A nanobody against a putative transcriptional regulator from Thiovulum

Our target is a putative transcriptional regulator from Thiovulum sp. ES, or possibly one domain of it.

Here is its sequence: MEQKEAKNEENLVKKTCRELGITQKELAEYFGVTPKAVSNWATQKHKLPTNFYFLIDLIKTQRKYNSLMNAINNH

Our binder is a nanobody, which starts out as: QVQLVESGGGLVQPGRSLRLSCAASGYPGPILAWAWYRQAPGKQRELVASIYIGGSTNYADSVKGRFTISRDNGKNTVYLQMNSLKPEDTAVYYCNVDRSNYWGQGTQVTVSS

Backbone model:
């Protein structure tokens, strides 16, 4: 592994978890994989699953919908 | 209009079993995660079990080995099989979809001698 991180860029997995407001453990649960598998995506040791972006988009859409509906229903 | 309807609760003796069901209707799109919560009087609602679209399950430590969450693809229904019930399991049980703020009326489970 590259010892020095030559880039300050946030890796895709960390960015995805931050944007969704979930942990890597919960991300793993959505995909039905281990947290180690998710870590391997983050370090580029494994390819992303074929459905990665599709499922991420579904989660984003559902969270946006639920966030909007929470604001409406709480009043 | 999203509706969640819990059923299957009741009064049972310790050591007995109950099976809870929850049907969801009106939810826009696929349900990506189901959960069961429970709330005893004077306590906060706590997570009991969850099942994700990818098949992963989680359980509270207090129910591991006794409770099993499952779902029926195509019926928009989640189940909670509760075995070896204890007085500590007494609560109103609620289902939830996708960590939303939709809640039904819940179903009462009472475990008492």
């Amino acid at each position: 592994m590259e010892q020095k991180e030559a880039k300050n860029e946030e890796n895709l997995v960390k960015k995805t978890c931050r944007e969704l407001g979930i942990t890597q453990k919960e991300l793993a649960e959505y995909f039905g994989v281990t947290p180690k598998a998710v870590s391997n995506w983050a370090t580029q040791k494994h390819k992303l699953p074929t459905n990665f972006y599709f499922l991420i988009d579904l989660i984003k859409t559902q969270r946006k919908y639920n966030s909007l509906m929470n604001a409406i229903n709480n009043h | 209009q999203v509706q969640l309807v819990e059923s299957g609760g009741g009064l049972v003796q310790p050591g007995r079993s109950l099976r809870l069901s929850c049907a969801a209707s009106g939810y826009p799109g696929p349900i990506l995660a189901w959960a069961w919560y429970r709330q005893a009087p004077g306590k906060q609602r706590e997570l009991v079990a969850s099942i994700y679209i990818g098949g992963s399950t989680n359980y509270a430590d207090s129910v591991k080995g006794r409770f099993t969450i499952s779902r029926d693809n195509g019926k928009n229904t989640v189940y909670l099989q509760m075995n070896s019930l204890k007085p500590e399991d007494t609560a109103v049980y609620y289902c939830n979809v996708d960590r939303s703020n939709y809640w039904g009326q819940g179903t009462q489970v009472t475990v008492s001698s």

The site is mostly helical. On one side, the target presents acidic Glu26 and Glu29 beside Tyr30. A second stretch supplies hydrophobic Leu55, Leu58 and Ile59, then Gln62, Tyr65, Asn66 and Met69. Of the nanobody's three binding loops, CDR2 faces the glutamates, while CDR1 and CDR3 lie mainly along that second stretch. Numbering is sequential along each chain, with no antibody scheme.

Every structure and binding outcome here is computed, and none is measured. Mutations are always in the binder, and each variant is built on, and compared with, the best design so far.

Variant 1. Once we change glycine 29 to leucine, isoleucine 53 to valine and serine 56 to threonine, the binder is predicted to grip more tightly. Gly29 only grazed the target's Gln62, whereas leucine rests against Thr61, Gln62 and Tyr65. Val53 settles on the target's Leu55, and Thr56 keeps serine's hydrogen bond to the Glu29 backbone. The added packing plausibly outweighs the hydrogen bonds that the binder's Tyr27 and Pro28 lose to Gln62, though we cannot credit any single mutation. All three carry forward.

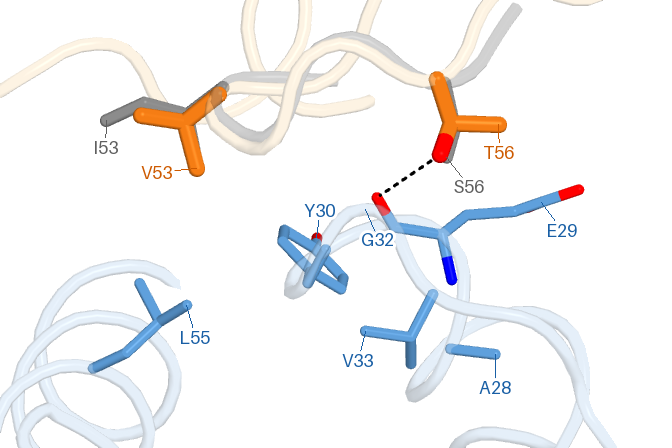
Serine 56 to threonine and isoleucine 53 to valine near the target's Glu29, Tyr30 and Leu55, with old side chains gray, new ones orange and target residues blue. These views use one predicted model apiece and draw its polar contacts as dashes; the discussion ignores those that don't recur across predictions.

Variant 2. For glycine 26 to phenylalanine, predicted binding stays about the same. Neither residue makes lasting contact with the target, so the ring seems to have nothing to work with. We keep glycine.

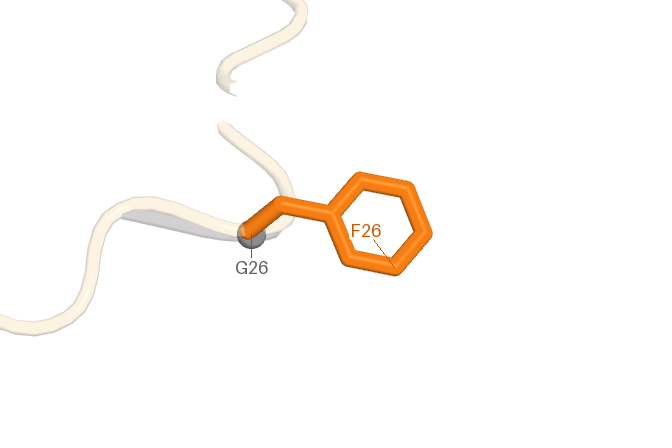
Glycine 26 to phenylalanine, with no target residue near enough to draw.

Variant 3. Asparagine 58 to serine sends predicted binding down. Asparagine donates a hydrogen bond to the target's Glu29, and the shorter serine hardly reaches that residue. It appears that a polar group here also needs the right length.

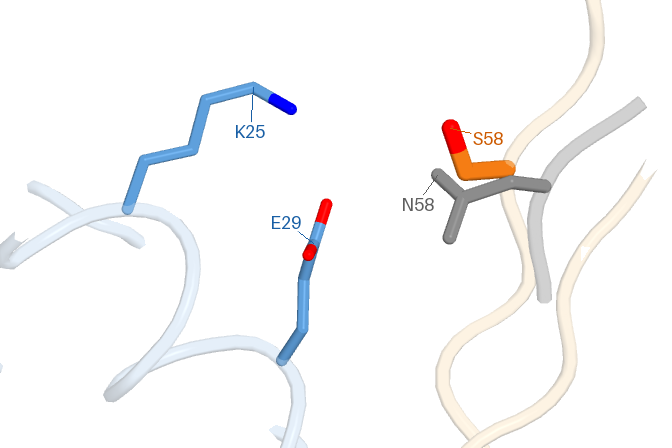
Asparagine 58 to serine, with the target's Lys25 and Glu29.

Variant 4. If I had to sum up the prediction for threonine 56 to tyrosine with asparagine 58 to arginine, I'd say worse. Tyr56 still leans on the target's Glu29 but gives up the bond to its backbone. Arginine might seem a natural partner for glutamate, yet Arg58 scarcely touches Glu29, and asparagine's hydrogen bond is gone. The binder's Tyr52 also loses its packing against Glu26.

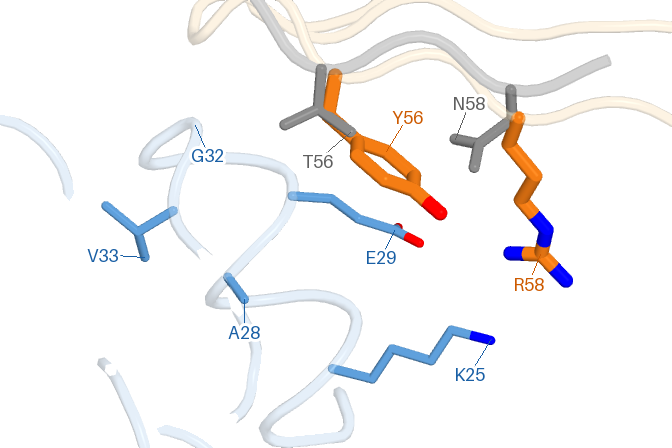
Threonine 56 to tyrosine and asparagine 58 to arginine, near the target's Lys25, Glu29 and Gly32.

Variant 5. Assuming the binder acquires tyrosine 52 to lysine, glycine 54 to glutamine and arginine 99 to lysine, we expect a far less stable complex. Previously, Tyr52 lay across the target's Glu26, Glu29 and Tyr30, Gly54 made a backbone-to-backbone hydrogen bond with Tyr30, and Arg99 formed a salt bridge with Glu26. The variant has no reliable modelled position, so we cannot tell which of these interactions fails.

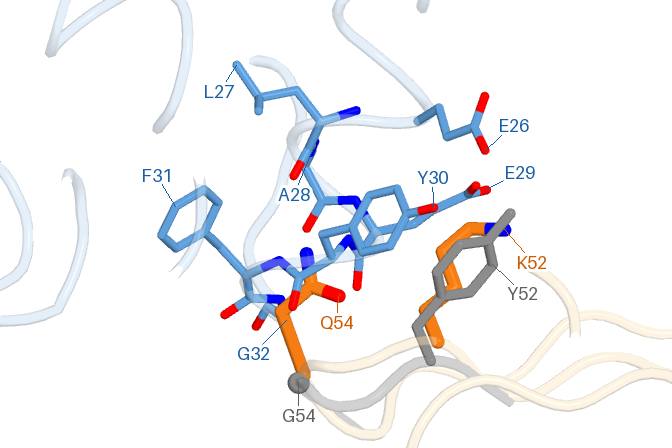
Glycine 54 to glutamine and tyrosine 52 to lysine, laid onto the earlier design's pose beside the target's Glu26, Glu29 and Tyr30.

Variant 6. With tyrosine 52 to lysine, valine 53 to methionine and aspartate 98 to leucine, the predicted grip is much looser. Besides removing the Tyr52 ring, this replaces residues that sat against the target's Leu55 and Gln62, and no trustworthy arrangement emerges. Lysine's charge suits the glutamates on paper, but a flexible chain may be a poor substitute for a broad aromatic face.

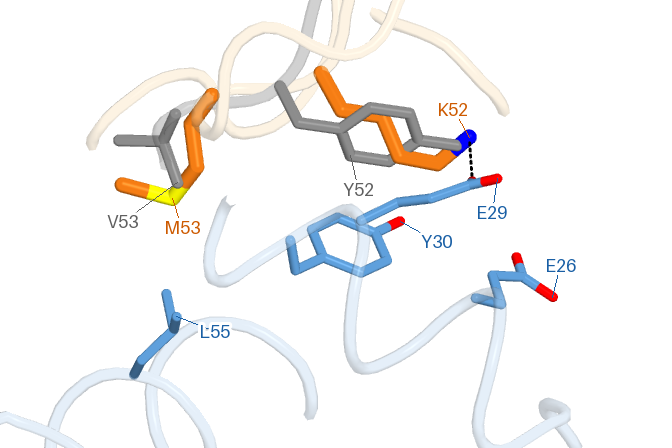
Tyrosine 52 to lysine and valine 53 to methionine, with the target's Glu26, Glu29, Tyr30 and Leu55.

Variant 7. For arginine 99 to tyrosine with asparagine 101 to arginine, predicted binding deteriorates sharply. Asn101 only brushed the target's Asn70, whereas Arg99 paired with Glu26, a salt bridge tyrosine cannot make. That loss is my suspect, but two residues change and the variant cannot be placed with confidence.

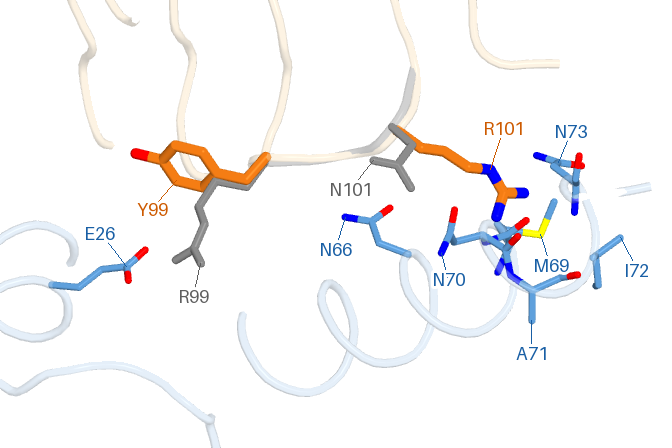
Arginine 99 to tyrosine and asparagine 101 to arginine, laid onto the earlier design's pose near the target's Glu26, Asn66 and Asn70.

Variant 8. Threonine 56 to serine leaves predicted binding essentially flat. Both residues carry a hydroxyl, sit against the target's Glu29 and bond to its backbone. The binder's Asp98 picks up a hydrogen bond to Gln62, without evident benefit. Since this undoes one mutation from variant 1, that gain probably came from positions 29 or 53, or both. Threonine stays.

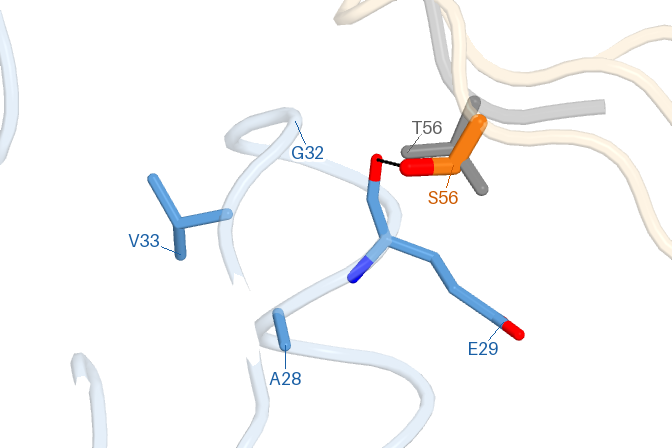
Threonine 56 to serine, beside the target's Ala28, Glu29 and Gly32.

Variant 9. In short, the prediction for tyrosine 52 to aspartate with glycine 54 to valine is far worse. We get no dependable structure, so we reason from the old one. Aspartate would put negative charge where the ring lay against the target's two glutamates, and branched valine might crowd the spot where glycine bonded to the backbone of Tyr30.

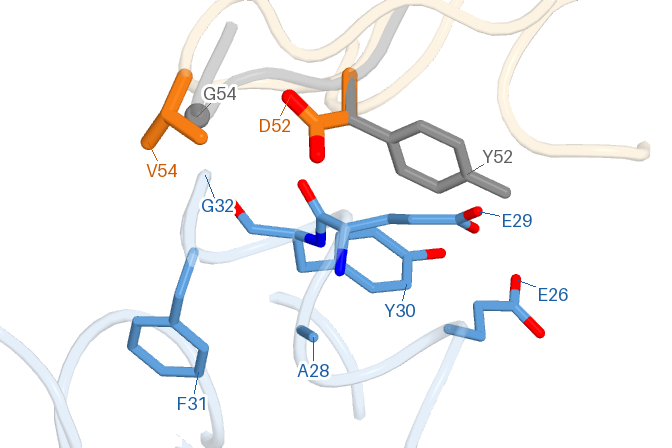
Tyrosine 52 to aspartate and glycine 54 to valine, laid onto the earlier design's pose by the target's Glu26, Glu29 and Tyr30.

Variant 10. If the binder takes on threonine 56 to arginine, we expect a less stable complex. Arginine lies against the target's Glu29 and Gly32, but forms no salt bridge and loses the hydrogen bond to the Glu29 backbone. Taken with the serine and tyrosine variants, this suggests that position 56 prefers a small hydroxyl-bearing side chain.

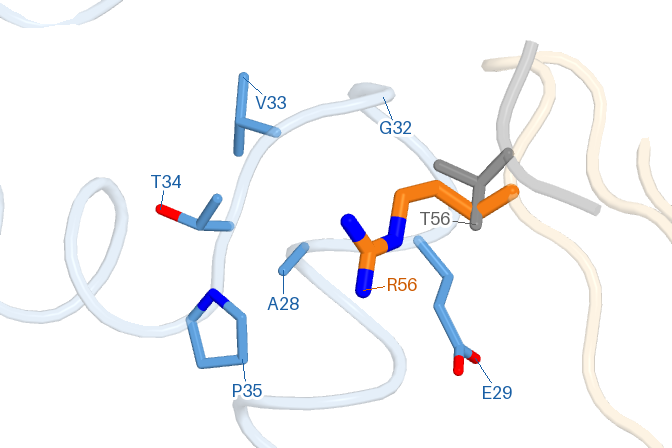
Threonine 56 to arginine, near the target's Glu29, Gly32 and Val33.

Variant 11. Once we change leucine 32 to phenylalanine, the binder is predicted to hold on far more loosely. Leucine nestles among the target's Tyr30, Leu55, Leu58 and Ile59, while the phenylalanine variant finds no convincing placement. Both residues are hydrophobic, so the likely trouble is that a larger, rigid ring does not fit this patch.

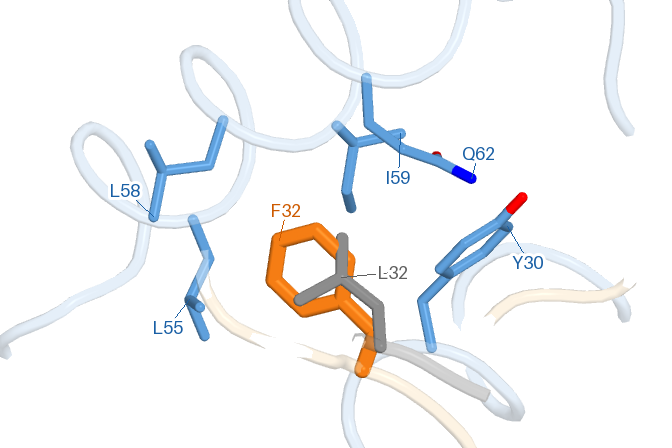
Leucine 32 to phenylalanine, among the target's Tyr30, Leu55, Leu58 and Ile59.

Variant 12. For proline 30 to leucine with aspartate 98 to asparagine, predicted binding deteriorates. Either residue at position 30 just skims the target's Leu58. Asn98 keeps aspartate's packing on Gln62 and adds hydrogen bonds to Gln62 and, through its backbone, Asn66. These contacts don't explain the decline; perhaps proline's rigidity helps shape CDR1.

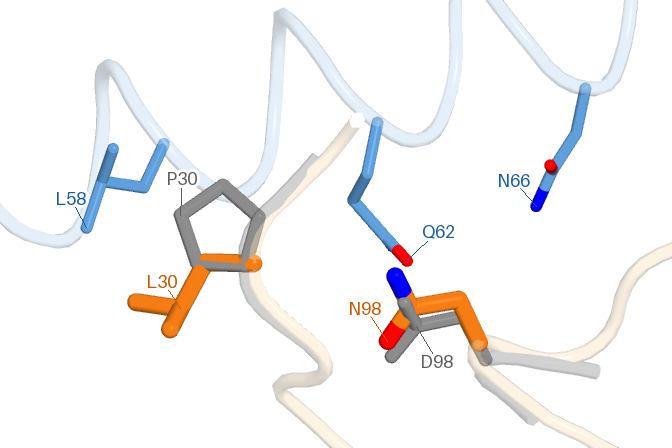
Aspartate 98 to asparagine and proline 30 to leucine, with the target's Leu58, Gln62 and Asn66.

Variant 13. Leucine 29 to histidine, tyrosine 52 to lysine and glycine 54 to lysine together send predicted binding far down. The mutations strike both sides of the site: leucine's packing on the target's Thr61, Gln62 and Tyr65, and the CDR2 contacts around Tyr30. The new arrangement is too uncertain to divide the blame, though this is another steep fall in a variant lacking Tyr52.

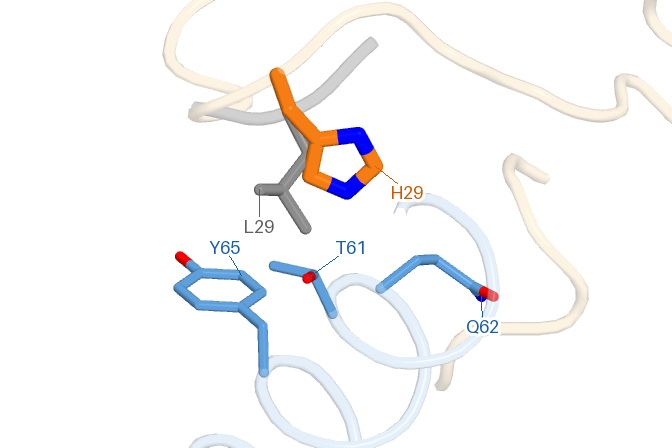
Leucine 29 to histidine, laid onto the earlier design's pose against the target's Thr61, Gln62 and Tyr65.

Variant 14. My one-word summary of the prediction for glycine 54 to serine with serine 100 to methionine is better. Ser54 trades glycine's bond to the target's Tyr30 for hydrogen bonds to the backbones of Glu29 and Gly32, and it rests on Phe31. Ser100 hardly met Asn66, whereas the long, flexible methionine spreads over Tyr65, Asn66 and Met69. The binder's Tyr27 also gains contact with Tyr65. Either mutation could be responsible, and both carry forward.

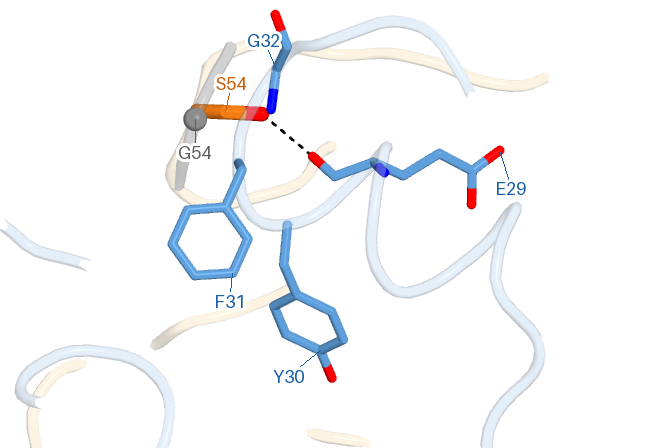
Glycine 54 to serine, beside the target's Glu29, Tyr30, Phe31 and Gly32.

Variant 15. Given asparagine 58 to lysine, aspartate 98 to tyrosine and methionine 100 to serine, we expect a much less stable complex. No credible binding arrangement appears. The variant removes the asparagine bonded to the target's Glu29, puts a bulky ring where aspartate met Gln62 and Asn66, and surrenders methionine's packing. All three could contribute.

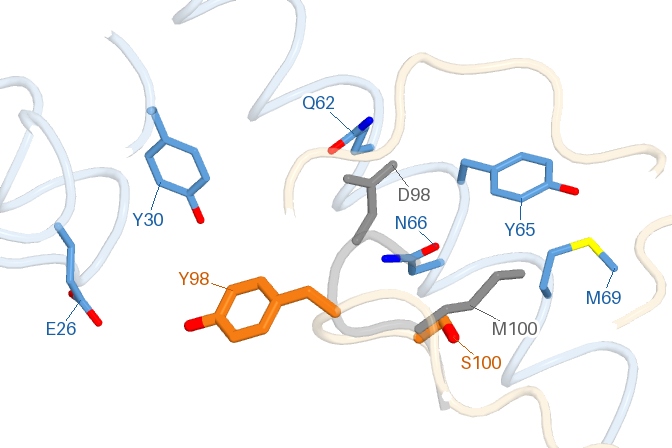
Aspartate 98 to tyrosine and methionine 100 to serine, near the target's Gln62, Tyr65, Asn66 and Met69.

Variant 16. Once we change alanine 33 to arginine, the binder is predicted to grip far more tightly. Alanine made only glancing contact with the target's Tyr30, and arginine does little more with Glu26, so direct contacts don't account for so large a gain. Positive charge near the acidic patch may help. The binder's Arg99 also no longer sits close to the target's Arg63, which may ease a repulsion. Arg33 joins the best design so far.

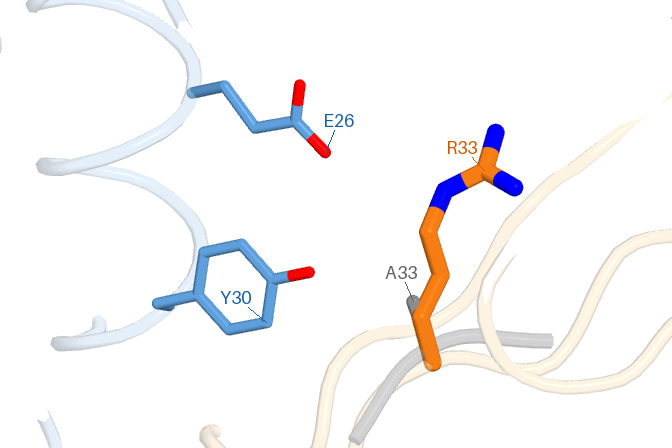
Alanine 33 to arginine, with the target's Glu26 and Tyr30.

Variant 17. For tyrosine 52 to leucine with serine 54 to tyrosine, predicted binding deteriorates badly. Tyr52 had hydrogen bonds to the target's Glu26 and Glu29 and packed on both and on Tyr30; leucine keeps only the packing on Glu29. Tyr54 reaches the target's Phe31, Leu55 and Asn51 but drops serine's bonds to the backbone. The binder's Asn58 and Arg99 lose their links to the glutamates too, so the polar network seems to unravel as a whole.

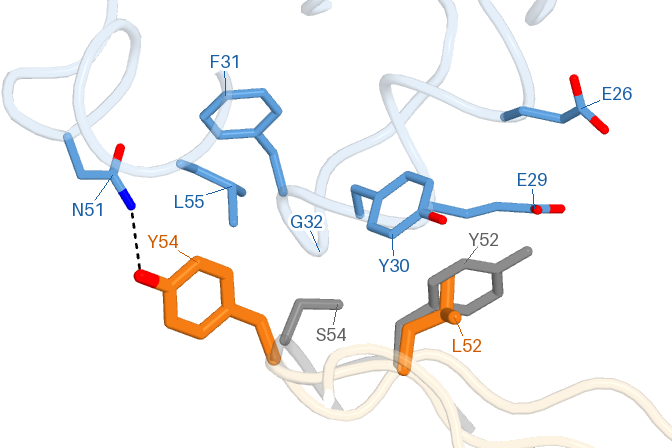
Serine 54 to tyrosine and tyrosine 52 to leucine, with the target's Glu26, Glu29, Tyr30, Phe31, Asn51 and Leu55.

Variant 18. Leucine 32 to isoleucine takes predicted binding a long way down. Isoleucine still meets the target's Tyr30, Leu58 and Ile59 but misses Leu55, and new contacts from the binder's Val2 and Pro30 do not compensate. These side chains are isomers, with isoleucine branching nearer the backbone. Together with the phenylalanine result, that suggests the patch is selective for shape.

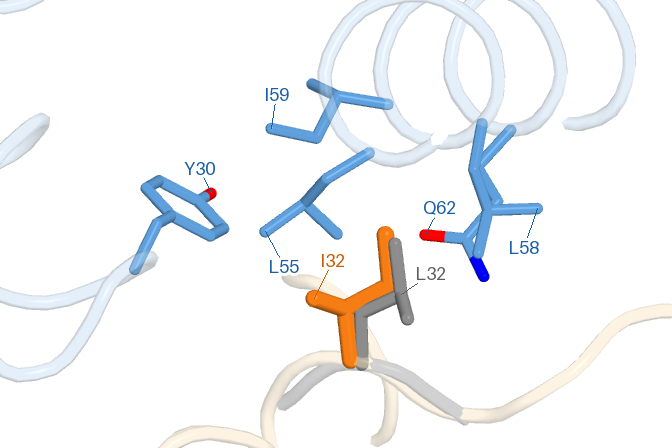
Leucine 32 to isoleucine, among the target's Tyr30, Leu55, Leu58 and Ile59.

Variant 19. I'd sum up the prediction for tyrosine 27 to phenylalanine, leucine 29 to serine and aspartate 98 to glycine as much worse. All three original residues packed against the helix bearing the target's Gln62 and Tyr65, and their replacements scarcely reach it. The binder's Met100 loses Tyr65 as well. New contacts from its Val2 to Met69 and its Gly26 backbone to Tyr65 apparently cannot make up the difference.

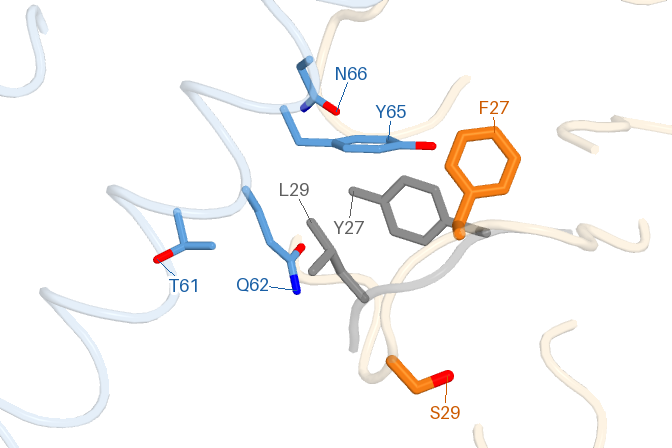
Leucine 29 to serine and tyrosine 27 to phenylalanine, with the target's Thr61, Gln62, Tyr65 and Asn66.

That leaves variant 16 as the best design overall, with a confidently modelled interface and far better predicted binding than the start. It carries Leu29, Arg33, Val53, Ser54, Thr56 and Met100.

Its sequence is: QVQLVESGGGLVQPGRSLRLSCAASGYPLPILRWAWYRQAPGKQRELVASIYVSGTTNYADSVKGRFTISRDNGKNTVYLQMNSLKPEDTAVYYCNVDRMNYWGQGTQVTVSS

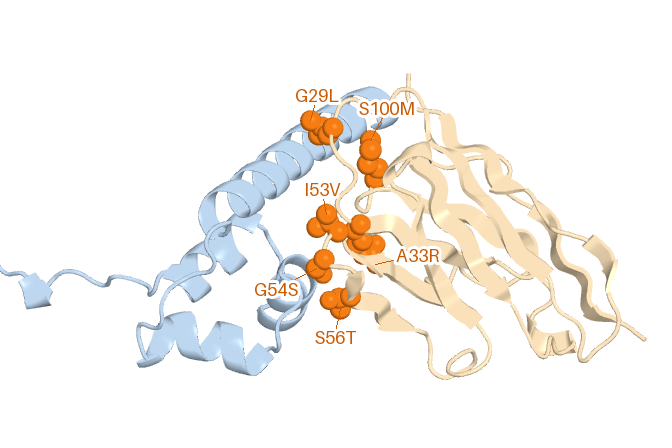
The final complex, with the target pale blue, the binder pale orange and side chains that differ from the start as orange spheres.

So what does this target want? Along its second helical stretch, the predictions favor well-fitted hydrophobic side chains. The clearest case is the binder's Leu32, against the target's Tyr30, Leu55, Leu58 and Ile59. Leu29 and Met100 extend the packing around the target's Tyr65, though neither was tested alone.

Around the target's Glu26 and Glu29, the predictions favor precisely placed hydrogen-bond donors: the binder's Tyr52 and Asn58, with small hydroxyl-bearing residues at 54 and 56. Every variant replacing Tyr52 fares far worse, although each also carries other mutations. Positive charge is favored at particular places, with Arg99 forming the salt bridge to Glu26 and Arg33 bringing a large predicted gain whose cause is uncertain.

The predictions argue against reshaping Leu32, shortening Asn58, putting large residues at 54 or 56, or trimming the side chains that meet the target's Gln62 and Tyr65. They also caution against adding lysine or arginine to CDR2 simply because glutamates are nearby: on this surface, charge appears to help only where it leaves the packing and hydrogen bonds intact.